# Nanobody variants against a Bacteroidales DUF3791 domain-containing protein

Target, the DUF3791 domain-containing protein: MSEDGKMAMQANKSANVIKAICELYGVSLQEAVDAYYQSDTSELIEDGVADLQCRSDKYLATIIWEEHNEGKRIY

Starting nanobody: QVQLVESGGGLVQAGGSLRLSCAASGATSTLLRITWFRQAPGKEREFVAAVNLYSGSTTYLPSVKGRFTISRDNAKNTVYLQMSSLKPEDTAVYYCGGRPILAPPGSGLYSYWGQGTQVTVSS

Backbone model:
Amino acid sequence: MSEDGKMAMQANKSANVIKAICELYGVSLQEAVDAYYQSDTSELIEDGVADLQCRSDKYLATIIWEEHNEGKRIY
Amino acid sequence: QVQLVESGGGLVQAGGSLRLSCAASGATSTLLRITWFRQAPGKEREFVAAVNLYSGSTTYLPSVKGRFTISRDNAKNTVYLQMSSLKPEDTAVYYCGGRPILAPPGSGLYSYWGQGTQVTVSS
């Protein structure tokens, strides 16, 4: 796959995951964008680590949102 | 499966230093992150410091930033927490937690936990 094709697929994937965060958690687009791009997980999606780019938008949205709230979580 | 084992805890005077080790074994290539947590008696477990095993990025609890340094030795699959300028408030059991790349949703991200190592800071 060309580098341009990879960039197009990543743009679609990131948009779909961000949309899923909005839908699952009822947060604003800006909050969802912030959660996505601040996450460790989005870097792995973009680089295809462990085939993360192949996981469902809903799964990735859940993981990213949990990561976003990690500092508030009681373990 | 991944196993985590902490070591390096002990008794130290205020202002002193300790280095904790978190030795990882098993399927360690499946981990995204190793994080140190601590729990004092009667308190909830709290985040202390994390290292992203993919990027090397580090994150710290504000109250320990500048005093604690998290680092890793990939050859030994070991993550260290160098603690300096220790205070009585740092007294706790310290745990390392392992976050897998493919965490189960709703699981709290950390699937693997060590047994903990006691750190006691006397005044």

All structures were computed, and each change in binding is a model's prediction about the interface, not a measurement.

1. N52->K replaced a CDR2 asparagine that rested against target D40 and hydrogen-bonded to it. The modelled interface deteriorated relative to the starting design, which remained the baseline. The variant could not be placed reliably on the target. Although lysine complements the charge of aspartate, it may be too long for this close contact.

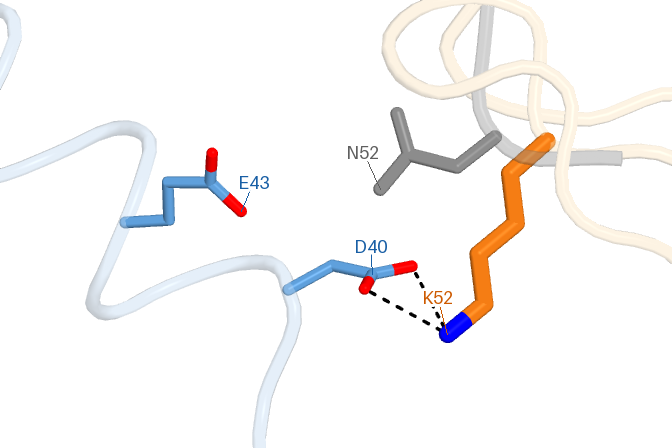
N52->K beside target D40 and E43, with the old side chain gray, the new one orange and target residues blue. Here and below, any dashes link polar atoms that lie close in one sampled model; the discussion ignores those that don't recur across predictions.

2. L32->W enlarged a CDR1 leucine that lay against target L44. The result was a poorer modelled interface, and the leucine stayed. No dependable binding orientation emerged, perhaps because the rigid indole needed more room than the site offered.

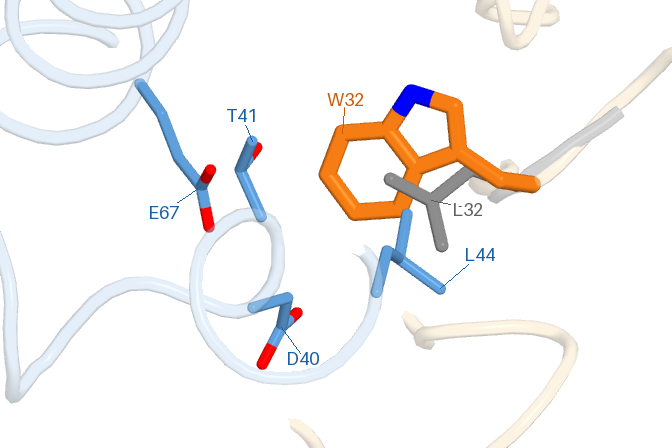
L32->W with target D40, T41, L44 and E67.

3. N52->H + L109->Y changed both the CDR2 partner of target D40 and a CDR3 leucine touching target I63, E66 and E67. The modelled interface deteriorated sharply, and neither substitution was kept. The position of the nanobody became uncertain. Either ring might have crowded its site, but this variant could not separate their effects.

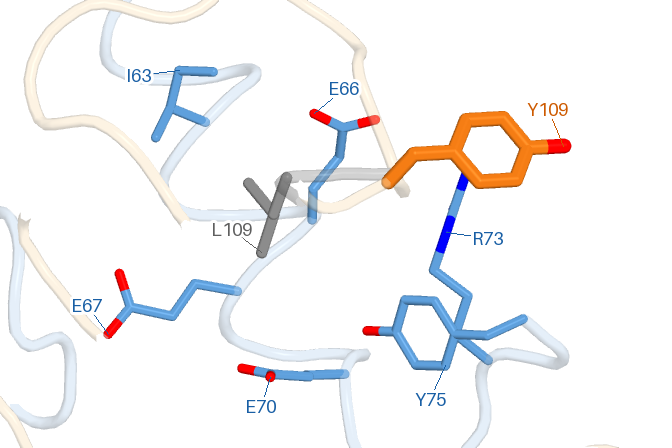
L109->Y, overlaid on the baseline pose, near target I63, E66, E67 and E70.

4. Y54->R + P105->F altered two loops. In CDR2, Y54 had contacted target E43, L44, D47 and V49, with a hydrogen bond to D47, while P105 in CDR3 had rested on target Y59 and T62. The pair worsened the modelled interface and was dropped. R54 formed a salt bridge with target D47 but packed only against L44, and F105 retained only target Y59. Binder I101 also lost target L44 and L52, so reduced packing probably outweighed the new charge pair.

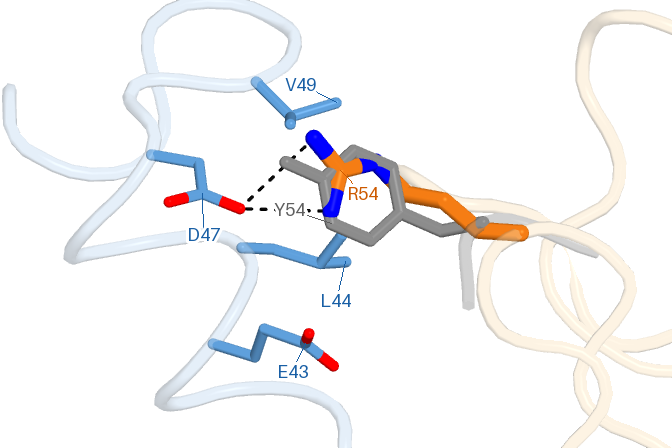
Y54->R among target E43, L44, D47 and V49.

5. L32->M put a flexible side chain at the CDR1 contact with target L44. The modelled interface was essentially unchanged, and the baseline stood. M32 reached target D40 as well as L44, and binder S55 gained a hydrogen bond to target E43. However, binder Y54 lost target D47 and binder I101 lost target L44, so gains and losses may have cancelled.

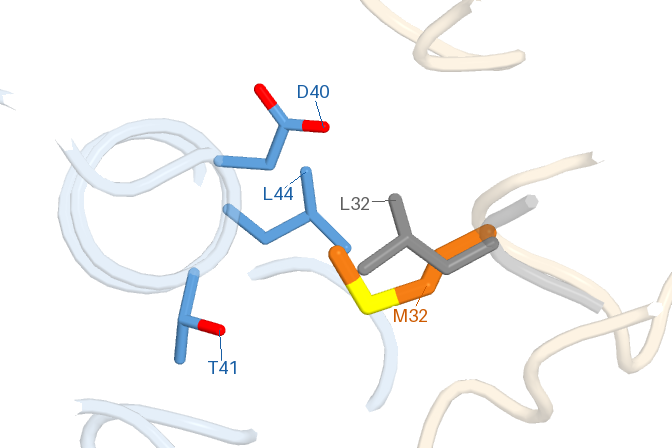
L32->M next to target D40, T41 and L44.

6. L102->P replaced a CDR3 leucine that sat against target L52 and R55. A large deterioration of the modelled interface followed, and proline was rejected. The prediction gave no trustworthy arrangement of the complex. Proline restricts the backbone and removes its amide hydrogen, which may have distorted a loop carrying much of the interface.

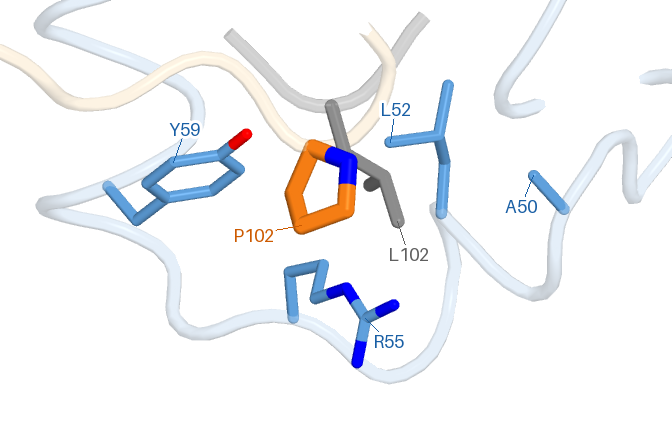
L102->P with target A50, L52, R55 and Y59.

7. G106->N added a side chain to a CDR3 residue whose backbone hydrogen-bonded to target E66. The modelled interface improved, and this variant became the baseline. N106 made the same backbone bond and nothing new, so the contacts did not explain the gain. Asparagine, being less flexible than glycine, may have steadied the loop.

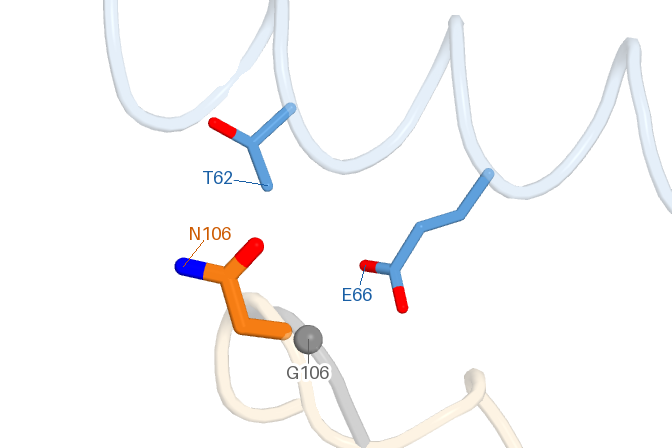
G106->N near target T62 and E66.

8. S55->N + L102->I changed a CDR2 serine that only grazed target E43 and the CDR3 leucine lying on target L52 and R55. Together they improved the modelled interface, and both entered the baseline. N55 hydrogen-bonded to target E43, while I102 packed against target A50 and R55. The longer reach of the amide or the different branching of isoleucine could have helped, but neither was tested alone.

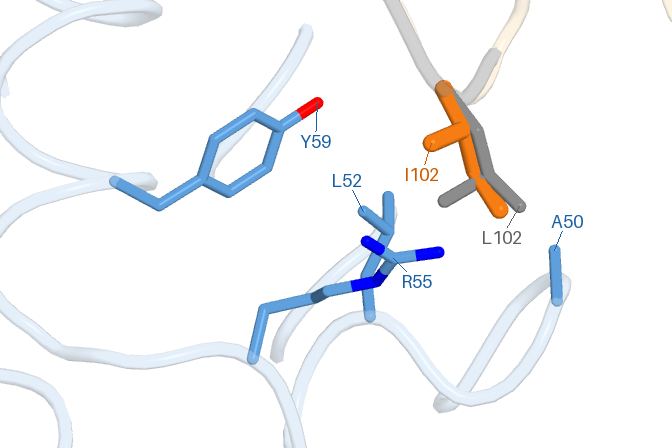
L102->I beside target A50, L52, R55 and Y59.

9. L109->A shortened the CDR3 leucine that spanned target I63, E66 and E67. The modelled interface became much worse, so leucine was retained. A109 made only a glancing contact with target E66, and the binder's framework residues F37, E44 and R45 lost their packing on target I74 and Y75. A methyl group was probably too small to cover this stretch of helix.

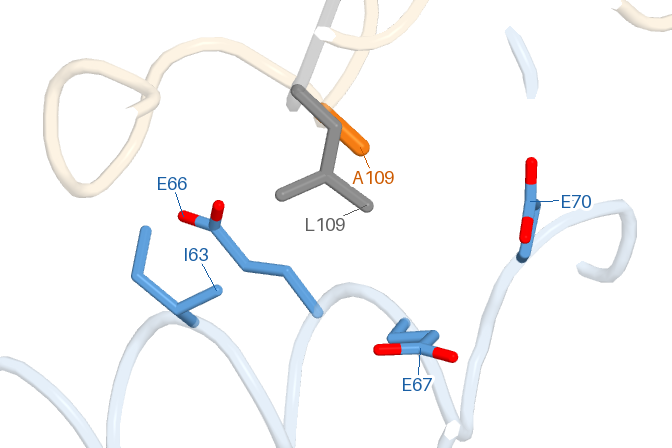
L109->A facing target I63, E66, E67 and E70.

10. L109->Y placed an aromatic ring at the same contact with target I63, E66 and E67. The modelled interface deteriorated, leaving the baseline as it was. Y109 touched target E66, E67 and E70 but no longer I63, and binder R99 lost its hydrogen bond to target T41 and its salt bridge with E67. The ring appeared to fit only at the expense of these polar contacts.

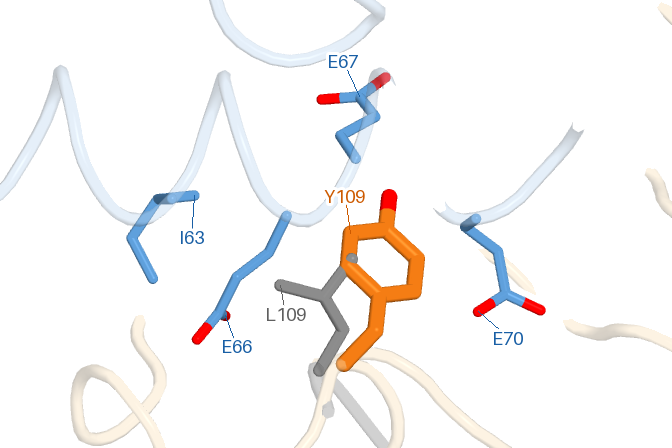
L109->Y alongside target I63, E66, E67 and E70.

11. R33->N + Y110->F removed a CDR1 arginine that, in this baseline, formed salt bridges with target D40, E67 and E70. It also took the hydroxyl from a CDR3 tyrosine that hydrogen-bonded to target E70 and lay against E70 and Y75. The modelled interface held roughly level, and the pair was not adopted. N33 scarcely reached target D40, and F110 kept only its packing on target E70. The lost bonds may have contributed little, unless one substitution offset the other.

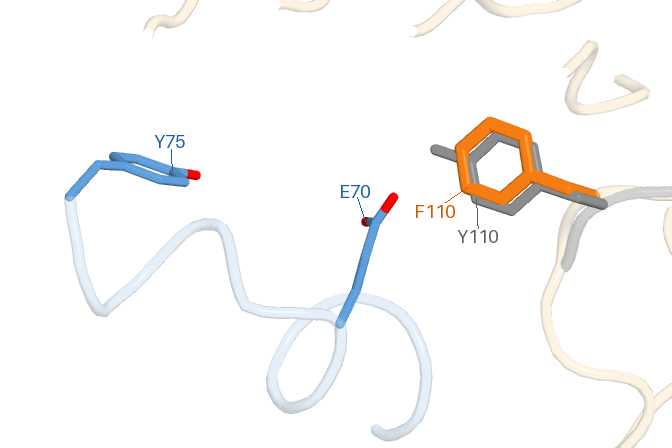
Y110->F with target E70 and Y75.

12. R99->K + A103->Y changed the CDR3 arginine bonded to target T41 and E67, and an alanine in the same loop whose backbone bonded to target Y59. The modelled interface suffered badly, and both were discarded. K99 kept the salt bridge with target E67 but not the hydrogen bond to T41. Y103 kept the backbone bond and touched target I63, while binder I101 lost target V49. Lysine may have been unable to link two partners as arginine did, or the tyrosine may have displaced the loop.

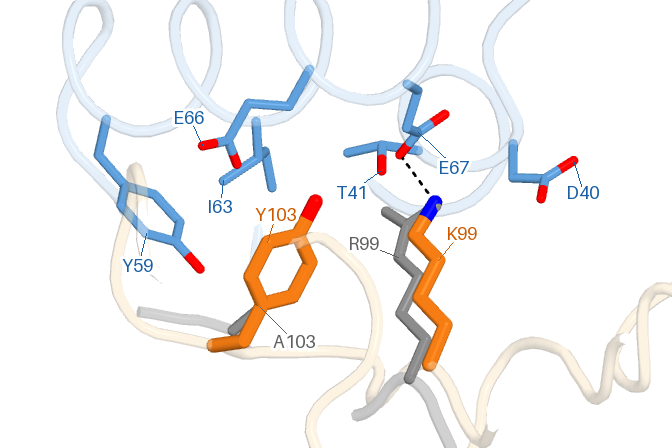
R99->K + A103->Y near target T41, Y59, I63 and E67.

13. Y54->S replaced the CDR2 ring that covered target E43, L44, D47 and V49 and hydrogen-bonded to D47. This substitution alone caused a steep deterioration in the modelled interface and was not kept. S54 had no persistent contact with the target. Serine offers a hydroxyl too, but presumably lacked the reach and packing surface of tyrosine.

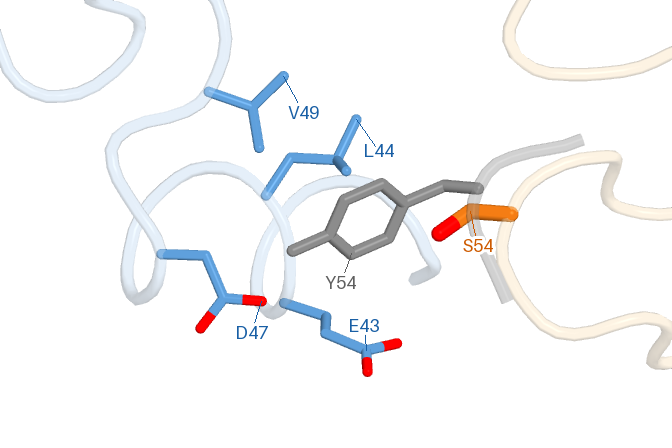
Y54->S opposite target E43, L44, D47 and V49.

14. L109->F exchanged the CDR3 leucine on target I63, E66 and E67 for a ring with no hydroxyl. The modelled interface came out worse, and leucine remained. Like tyrosine, F109 traded target I63 for E70, and binder R99 again lost its bonds to target T41 and E67. The shared pattern suggested that the ring itself was the difficulty.

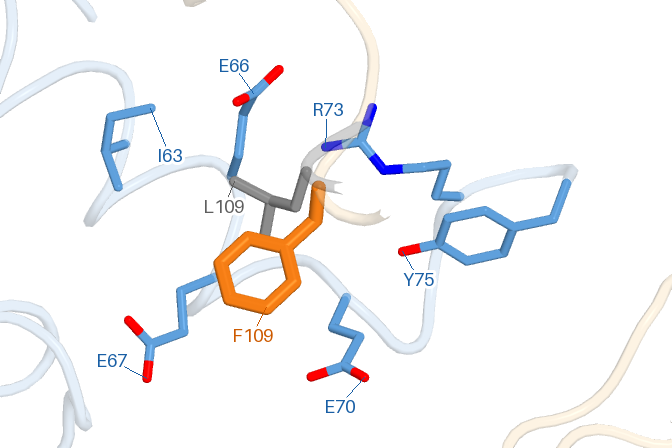
L109->F with target I63, E66, E67 and E70.

15. Y54->F + N106->T removed the hydroxyl from the CDR2 tyrosine bonded to target D47, and put a β-branched residue where the CDR3 backbone bonded to target E66. The modelled interface deteriorated greatly, and the baseline was unchanged. F54 touched only target L44 and V49. T106 made no lasting contact, and binder S107 and G108 lost their backbone bonds to target E66. Both the missing hydroxyl and a reshaped CDR3 were plausible causes.

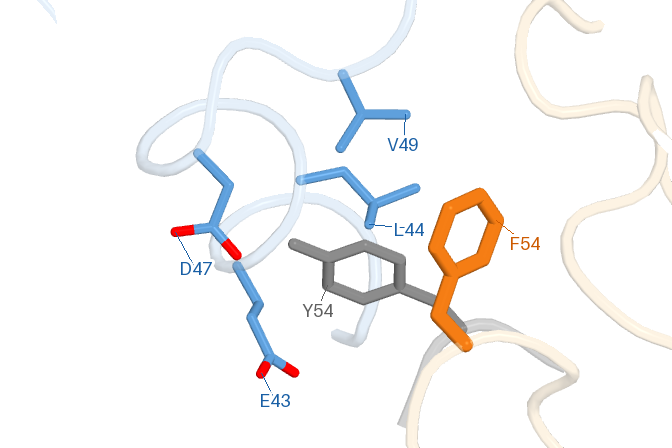
Y54->F beside target E43, L44, D47 and V49.

16. N52->Y + G108->K enlarged the CDR2 asparagine bonded to target D40 and a CDR3 glycine whose backbone bonded to target E66. With a far poorer modelled interface, the variant was set aside. Its placement was too uncertain for contacts to be assigned. Crowding at binder position 52 would fit the earlier lysine and histidine variants, although losing the glycine may also have strained CDR3.

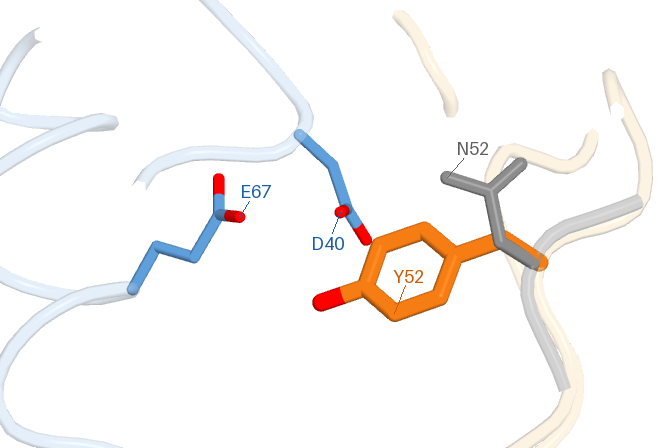
N52->Y, superimposed on the baseline pose, with target D40 and E67.

17. R33->H replaced the CDR1 arginine that paired with target D40, E67 and E70. The modelled interface improved, and H33 joined the baseline. It made a hydrogen bond to target D40 in place of the salt bridges. In the binder framework, E44 gained a salt bridge with target R73 and F47 took over its packing on target I74, while binder F37 and R45 left target Y75. The compact histidine may have let the nanobody settle into a more favorable position.

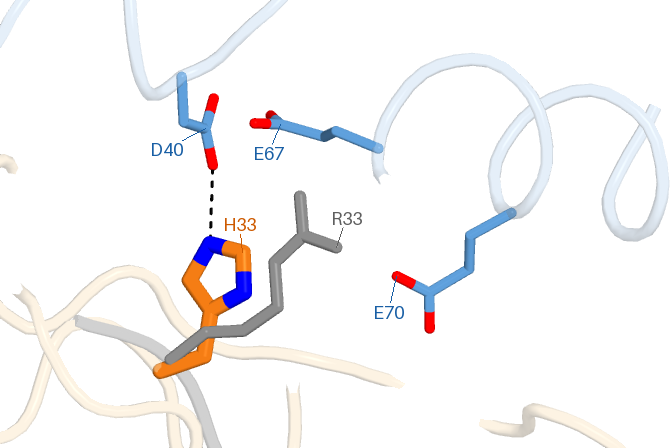
R33->H near target D40, E67 and E70.

18. P105->I changed the CDR3 proline resting on target Y59 and T62. The modelled interface lost ground, so proline stayed. I105 touched only target Y59, binder N106 and S107 lost their backbone bonds to target E66, and the framework salt bridge to target R73 disappeared. Proline probably helped hold the following backbone in a shape suited to bonding.

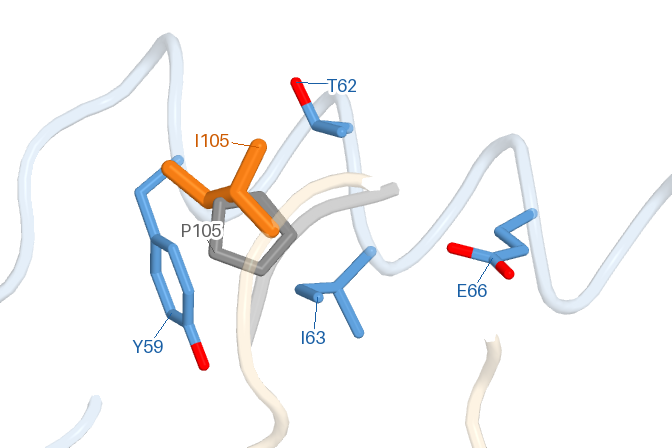
P105->I with target Y59, T62, I63 and E66.

19. R99->N + I102->V shortened two CDR3 residues, the arginine bonded to target T41 and E67 and the isoleucine against target A50 and R55. The modelled interface deteriorated severely, and neither was carried forward. No reliable complex was predicted. Asparagine lacks the charge and reach of arginine, and valine offers less surface than isoleucine, so either could have contributed.

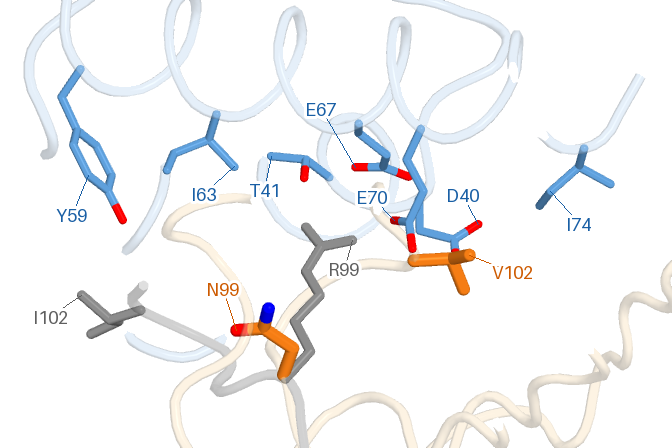
R99->N + I102->V, overlaid on the baseline pose, with target residues including T41, Y59, I63 and E67.

The best design was variant 17, which carried R33->H + S55->N + L102->I + G106->N. Its modelled interface was greatly improved over the start and was predicted with confidence.

Final nanobody: QVQLVESGGGLVQAGGSLRLSCAASGATSTLLHITWFRQAPGKEREFVAAVNLYNGSTTYLPSVKGRFTISRDNAKNTVYLQMSSLKPEDTAVYYCGGRPIIAPPNSGLYSYWGQGTQVTVSS

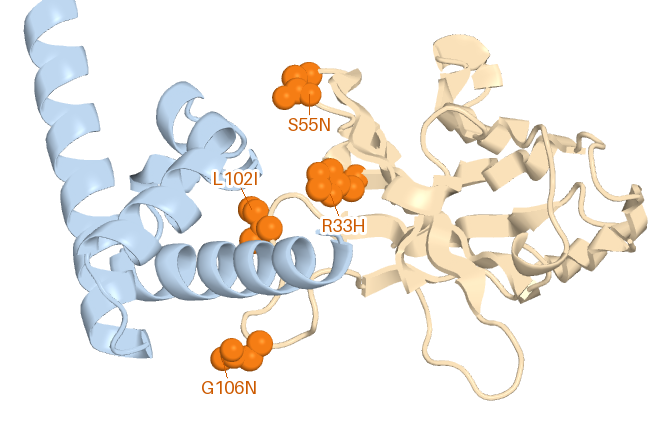
The final complex, with the target pale blue, the binder pale orange and side chains that differ from the start as orange spheres.

Against this target, the predictions favored a CDR3 that presented the backbone of residues 106 to 108 to target E66, with proline at 105 and asparagine at 106. They also favored arginine at binder position 99, linking target T41 and E67, and aliphatic residues at 101 and 102 against the target stretch from V49 to R55. Binder position 109 did best with leucine, as alanine seemed too small and aromatic rings disturbed the bonds of R99.

Along the acidic target helix from D40 to D47, the predictions favored hydrogen-bonding side chains over positive charge: binder H33 and N52 at target D40, and binder Y54 covering target L44 and V49 while bonding to D47. Binder N55 added a bond to target E43, though its benefit was seen only together with I102. The substitutions to avoid, on these predictions, were lysine at binder position 52, tryptophan at 32, serine at 54, proline at 102 and isoleucine at 105. Rings at 52 and replacements of R99 also fared poorly, but were tried only alongside other substitutions.